The target is a bacterial DUF7673 domain-containing protein, and the sequence used here may be just one domain of it. The site is a largely helical surface with an adjoining loop, and the binder is a 126-residue nanobody. All structures and binding effects below are computed, and none has been measured.

Target sequence: MGTQMKQLNQPVTAVQYFNSVAALVKVAQLDTSGSRAAAQVLLSAYNGSEWQLNVTDLCHLDQLNMFHAMTVIQGRASLMREPQEGIENGDDIFMDLWKRWERYNINNRHLRTCRECYGTGEVYANHDDENDYTTKTCPYCGGKGYC

Starting nanobody: QVQLVESGGGLVQAGGSLRLSCAASGRTFVIQDNGWFRQAPGKEREIVGAISLVDLSTYYADSVRGRVTISRDYAQNTVYLQMNSLKPEDTAVYYCAADTSVFDSDITRPESYNYWGQGTQVTVSS

In silico complex, binder last:
């Protein structure tokens, strides 16, 4: 008879893995705190050197998306398959996710919101005309919104 | 590529129930959305209902609302259409459709689906 540890290690199938990857991709294309968590799971599964999931971000997921996150984590480890492999145009999709969430990449996550543009990447171009709402790229952050 | 096969159609008395199945096979990409469409003789193909992978949200056409339920077997890549309280006007060929794009689309439109089954006949006798 198998042990409780054996039942906890039931393998994630490739079908389950890629279905959950796809579900998280749709979530990660949105603009919510759950979207950030989904993106961290996906990008960490995609490239662990550049993306490292903060486990507390999983607290932002509802029950369904928590199931998908755990399925992706387990499937990535057990199947050793890249998450983009099962997604139509997956290489481009993951490159777009990378750009969208770049603020939270391991190289950027320690940086602070730019105090000059307040995260927008833009500042008013003409300080002498209060009726001129024209903007320019923030010179302090170079348009990134963080420094 | 994805191949879709419908099953479960047939002849049923008015007031009866049928469960249609749509199995996906032969694929390299995940299905994002599944739709069920139907076409009666001399009519245009119309949506019956759809389900989204992301949140399992569902859409049902007004003509069938309250009488049908779409569900998905996540592990088996099979989608079901449970139809209850069937009427003679539900007689049609029912088609399963799949969308493999991760981009947002109008799941009620046939143009949003890039894979289609051959269809299964449902006939409701009075």
């Amino acid at each position: 008879m198998g042990t409780q540890m054996k039942q906890l290690n039931q393998p994630v199938t490739a079908v389950q893995y890629f279905n959950s990857v796809a579900a998280l991709v749709k979530v990660a294309q949105l603009d919510t705190s759950g979207s950030r968590a989904a993106a961290q799971v996906l990008l960490s599964a995609y490239n662990g050197s550049e993306w490292q999931l903060n486990v507390t971000d999983l607290c932002h997921l509802d029950q369904l998306n928590m199931f998908h996150a755990m399925t992706v984590i387990q499937g990535r480890a057990s199947l050793m398959r890249e998450p983009q492999e099962g997604i139509e145009n997956g290489d481009d999709i993951f490159m777009d996710l990378w750009k969208r969430w770049e603020r939270y990449n391991i190289n950027n996550r320690h940086l602070r919101t730019c105090r000059e543009c307040y995260g927008t990447g833009e500042v008013y171009a003409n300080h002498d005309d209060e009726n001129d709402y024209t903007t320019k790229t923030c010179p302090y952050c170079g348009g990134k919104g963080y420094c | 590529q994805v191949q879709l096969v419908e099953s479960g159609g047939g002849l049923v008395q008015a007031g009866g129930s049928l469960r249609l199945s749509c199995a996906a096979s032969g694929r390299t990409f995940v299905i994002q959305d599944n739709g069920w469409f139907r076409q009666a003789p001399g009519k245009e193909r119309e949506i019956v209902g759809a389900i989204s992978l992301v949140d399992l949200s569902t859409y049902y056409a007004d003509s069938v609302r309250g009488r049908v339920t779409i569900s998905r077997d996540y592990a088996q890549n099979t989608v079901y259409l449970q139809m209850n309280s069937l009427k003679p006007e539900d007689t049609a060929v029912y088609y399963c459709a799949a969308d493999t794009s991760v981009f947002d689309s109008d799941i009620t439109r046939p143009e949003s689906y890039n894979y289609w089954g051959q269809g299964t006949q449902v006939t409701v006798s009075s």

Numbering runs sequentially along each chain, not by an antibody scheme, and every swap is in the binder. At the start, CDR1 lies against target F18, N19, A22, K26 and the G86–E88 loop. CDR2 meets target A23, K26 and L64, CDR3 reaches V25, E88 and I93, and the binder's framework Y74 rests near target N19.

Round 1 is the binder carrying D33T/L53R, which is predicted to underperform the incumbent, so far the starting design. In CDR1, D33 forms a salt bridge with target K26, and in CDR2, L53 rests on target A23. The variant has no reliable pose. Removing a negative charge and adding a positive one near a lysine may be unfavorable, but the two swaps cannot be judged separately.

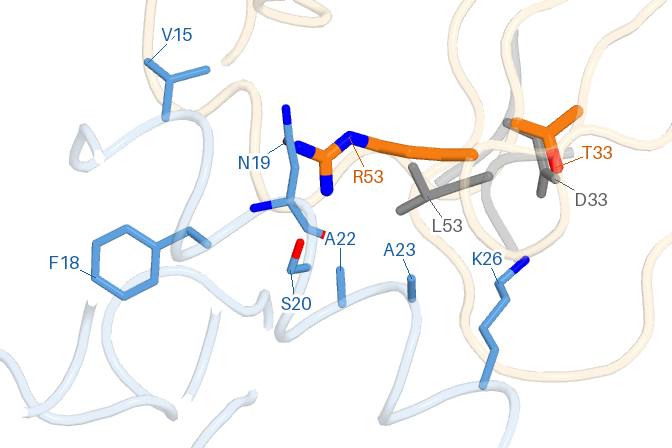
D33T/L53R laid onto the earlier pose near target A23 and K26, with old side chains gray, new ones orange and target residues blue. Each close-up shows one of several predicted models, with close polar atoms joined by dashes; some don't hold up in repeat predictions, and the text doesn't count them.

Round 2 is F29I, and predicted binding stays put. Isoleucine lies against target I87 and E88 just as phenylalanine does, so this CDR1 contact apparently does not require a ring. Binder Y74 loses a hydrogen bond to the backbone of target S20. The incumbent keeps F29.

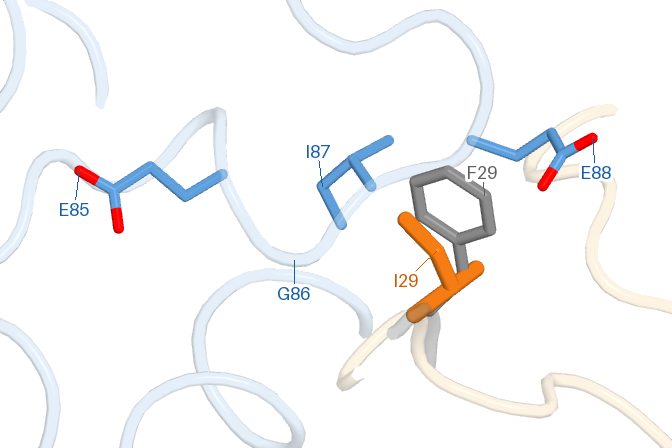
F29I beside the target's E85–E88 stretch.

In round 3, the F29L/Q32F variant is predicted to bind less strongly. The swaps alter CDR1 contacts with the target loop and with K26, and the model cannot place the result with confidence. Since isoleucine is tolerated at 29, a bulky ring at 32 is a plausible culprit, though leucine's different shape could also matter.

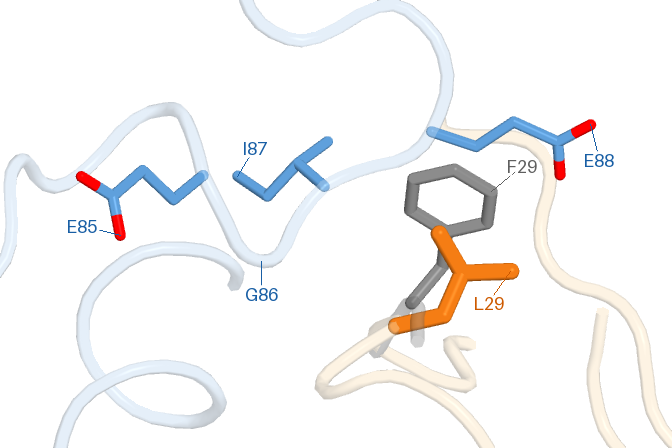
F29L next to target I87 and E88.

Round 4 brings D55Y, which is expected to bind more weakly than the incumbent. D55, in CDR2, only grazes target L64. Tyrosine could in principle cover a leucine, but no dependable pose emerges, and so faint an original contact does not explain the loss.

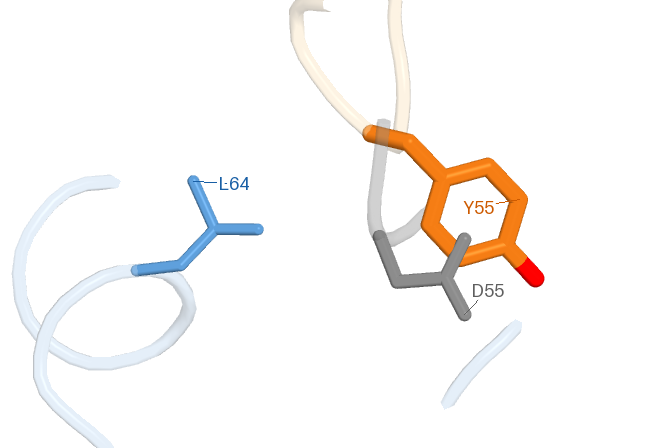
D55Y near target L64.

With F29Y/V30A in round 5, computed binding goes down. V30 sits against target F18, N19 and A22, while its backbone hydrogen-bonds to that of G86. The variant's placement is uncertain. Alanine would fill less of this hydrophobic patch and tyrosine adds a hydroxyl beside the loop, so either could be responsible.

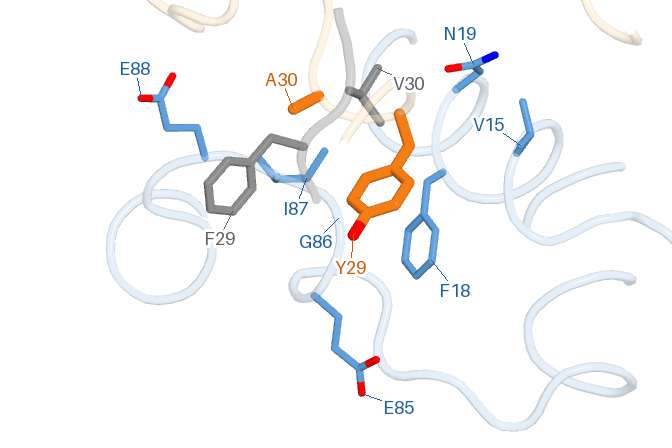
F29Y/V30A laid onto the earlier pose, near target F18, N19 and the E85–E88 stretch.

In round 6, the D33N/F103Y variant is predicted to bind more strongly. N33 gives up the salt bridge and makes no lasting target contact, but D104 in CDR3 now pairs with target K26. Position 103 moves from target I93 to Q29, a polar neighbor that may suit tyrosine. Binder V30 gains packing on target I87, and T100 on E88. Meanwhile Q32 and V54 stop packing on K26, and Y74 loses a backbone hydrogen bond with target N19. Neither swap can take sole credit, and both enter the incumbent.

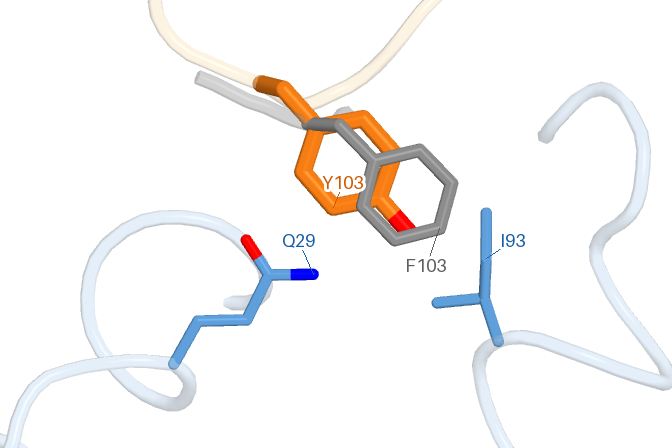
F103Y with target Q29 and I93.

Round 7 gives the binder T100L/Y115I, and it is predicted to fall far short of the incumbent. Both original CDR3 residues lie against target E88 and hydrogen-bond to it. Their replacements have no hydroxyl to offer, and no convincing pose is found. The likely problem is a carboxylate left among nonpolar side chains.

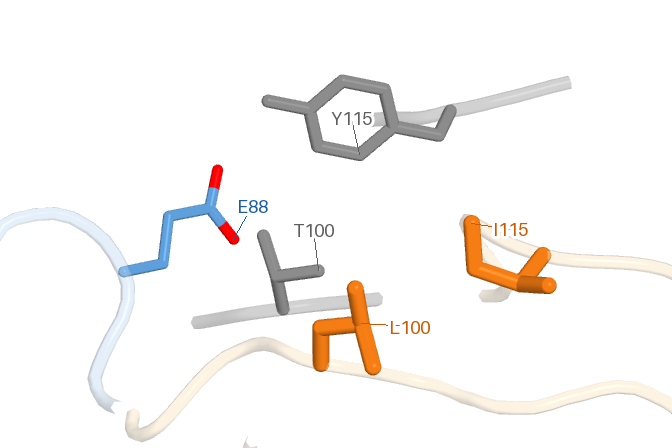
T100L/Y115I around target E88.

Under F29Y/N114R in round 8, modelled binding drops sharply. F29 lies along target G86, I87 and E88, and N114 in CDR3 hydrogen-bonds to E88. Arginine might seem a natural partner for glutamate, but the variant has no trustworthy pose. Its length or the tyrosine's hydroxyl may disturb the fit around the loop.

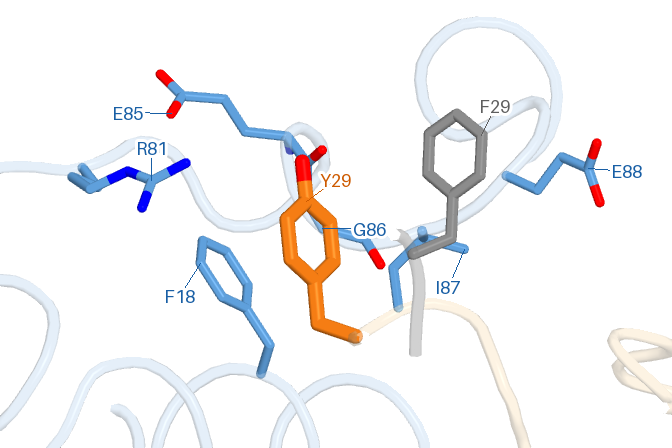
F29Y laid onto the earlier pose, near target F18, R81 and the E85–E88 stretch.

Round 9's L53F/D104G variant is expected to bind less strongly. L53 by now only brushes target N19, while D104 holds the salt bridge to K26. Neither replacement keeps a steady contact, and a new backbone hydrogen bond between binder V54 and target H68 evidently does not compensate. The lost charge, glycine's flexibility and the larger ring are all possible causes.

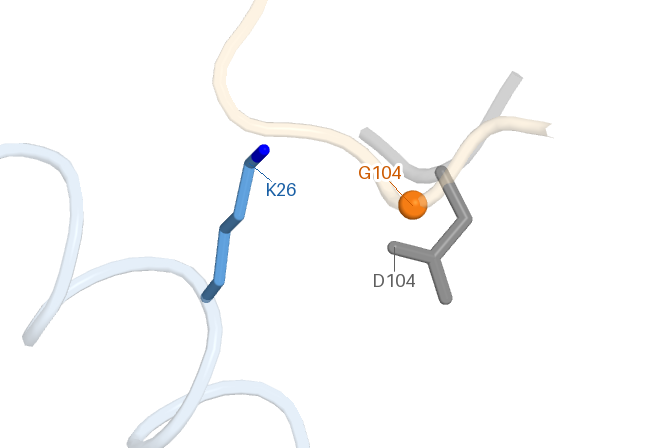
D104G near target K26.

Round 10 tests D104N alone, which matches the incumbent in predicted binding. Asparagine makes only light contact with target K26 and L30, but binder Q32 and V54 pack against K26 again. The salt bridge therefore looks replaceable, and lost charge alone is unlikely to explain round 9. The incumbent keeps D104.

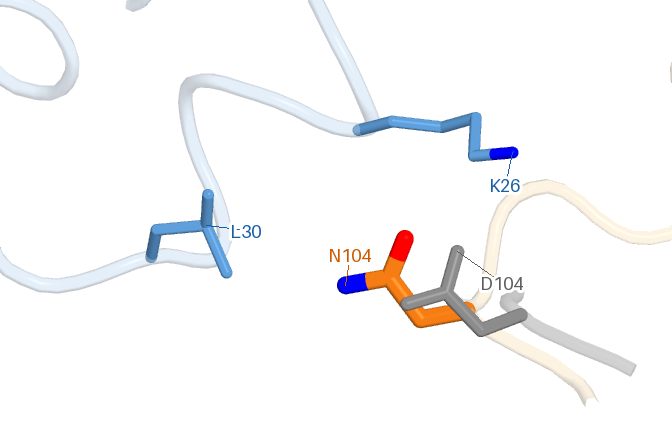
D104N beside target K26 and L30.

With V54L/V102A in round 11, expected binding goes down steeply. V54 is at the fringe of target K26, whereas V102 in CDR3 sits against the hydrophobic V25 and I93. The variant does not settle into a clear pose. Shrinking V102 plausibly leaves a gap, although crowding by L54 cannot be excluded.

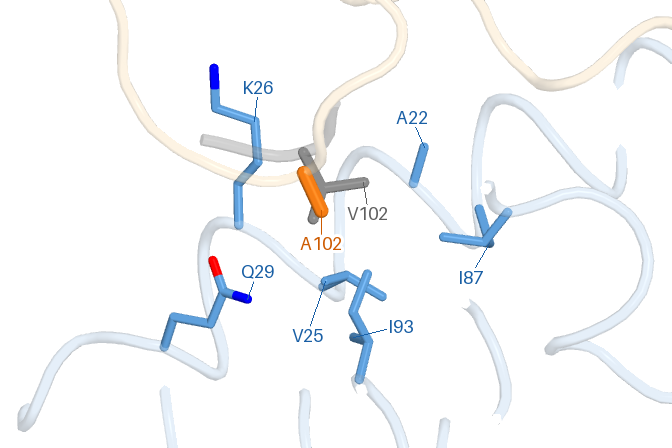
V102A among target A22, V25, K26, Q29, I87 and I93.

In round 12, the Q32L variant is expected to bind more strongly. In the incumbent, Q32 hydrogen-bonds to target K26, and leucine instead packs against both A22 and K26. Lysine has a long hydrocarbon stem, and covering it seems to be worth more than that hydrogen bond. Binder V54 also regains K26, V102 adds a backbone hydrogen bond with it, and Y103 reaches target I93. Q32L is carried forward.

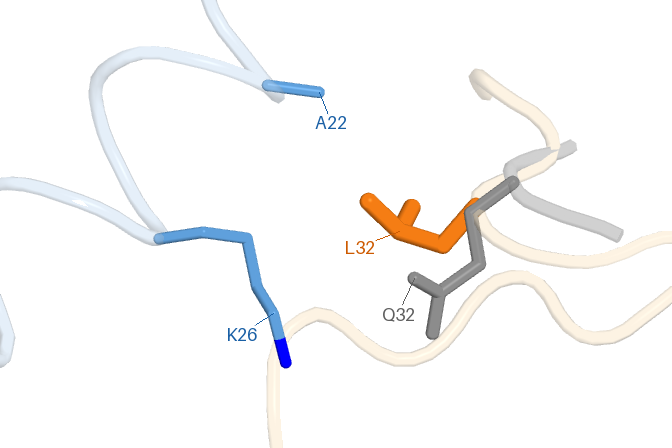
Q32L with target A22 and K26.

Round 13 is the binder carrying S52G/P110E, which is predicted to outperform the incumbent. Neither position 52 in CDR2 nor 110 in CDR3 touches the target consistently, before or after, so contacts do not explain the gain. Adding glycine and removing proline could let the loops settle differently. Both swaps are kept.

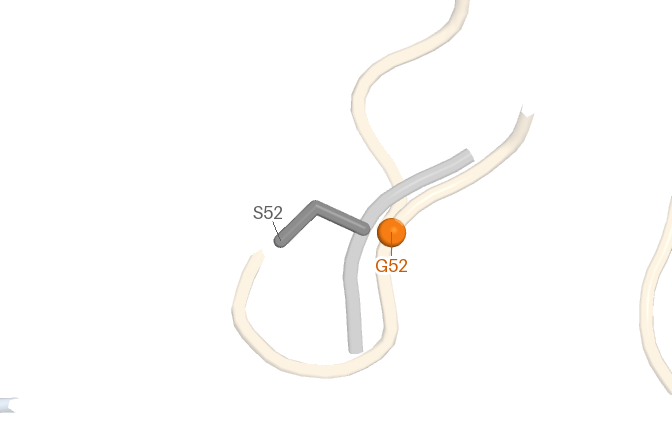
S52G, with no target residue close enough to be drawn.

With F29Y/Y103H in round 14, computed binding falls a long way. The pose shifts, and position 29 leaves target I87 and E88 for F18 and G86. H103 only skims the Q29 and I93 surface that tyrosine covers. Binder V30 loses target F18, N19 and A22, and new contacts from R27 to target E85, V30 to G86 and V102 to A22 do not make up for it. F29Y has now appeared in three losing variants, which makes it suspect, though it always has a partner.

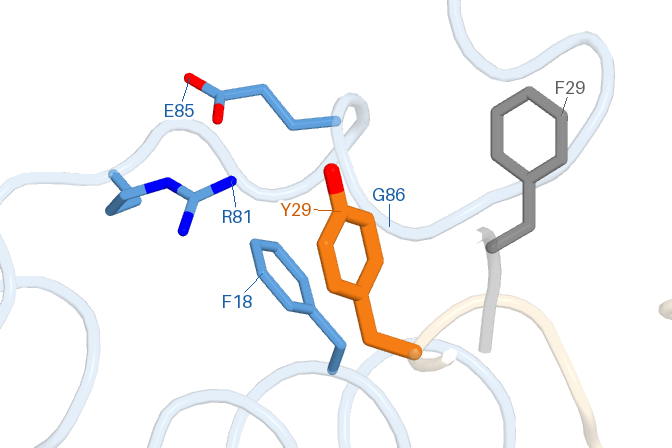
F29Y near target F18, R81, E85 and G86, with the old binder laid onto the new pose.

In round 15, the T100A variant is predicted to bind far less strongly. Threonine packs against target E88 and hydrogen-bonds to it, while the alanine variant has no reliable pose. This single swap shows that T100 matters to the prediction. Together with round 7, it suggests a need for a small side chain that can donate a hydrogen bond.

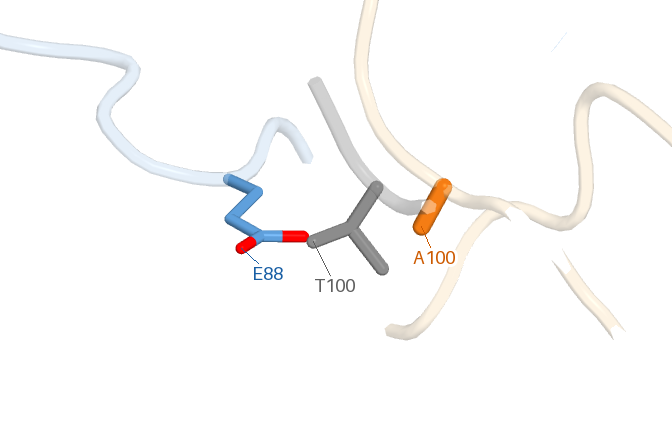
T100A next to target E88.

The best design is the round 13 incumbent, which carries Q32L/D33N/S52G/F103Y/P110E. It is predicted to bind far better than the start, with moderate confidence in the modelled interface.

Final nanobody: QVQLVESGGGLVQAGGSLRLSCAASGRTFVILNNGWFRQAPGKEREIVGAIGLVDLSTYYADSVRGRVTISRDYAQNTVYLQMNSLKPEDTAVYYCAADTSVYDSDITREESYNYWGQGTQVTVSS

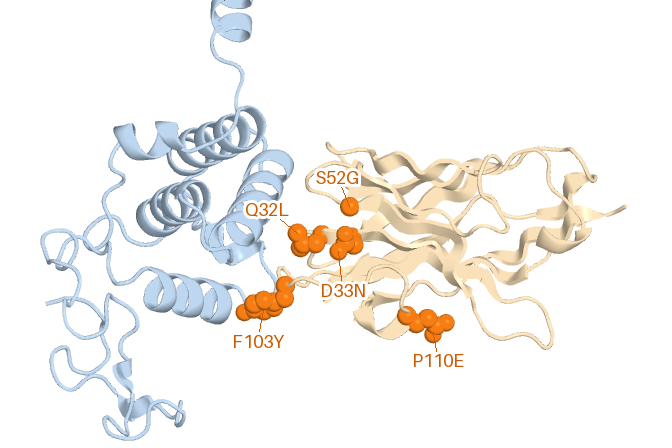
The final complex, with the target pale blue, the binder pale orange and side chains that differ from the start as orange spheres.

The predictions favor a binder that surrounds target E88 with hydrogen-bond donors, here T100, N114 and Y115, with the clearest evidence for T100. They favor nonpolar cover for target K26 from L32, with V54 alongside, while position 104 can be aspartate or asparagine. Phenylalanine or isoleucine at 29 suits target I87 and E88. Valines at 30 and 102 fill the patches at F18/A22 and V25/I93, and Y103 spans Q29 and I93. N33, G52 and E110 belong to favored pairs but have no clear contact role.

The single swaps to avoid are T100A and D55Y. On the weaker evidence of paired swaps, the predictions also disfavor tyrosine at 29, alanine at 30 or 102, phenylalanine at 32, histidine at 103, bulkier residues at 53, and replacing the donors around target E88.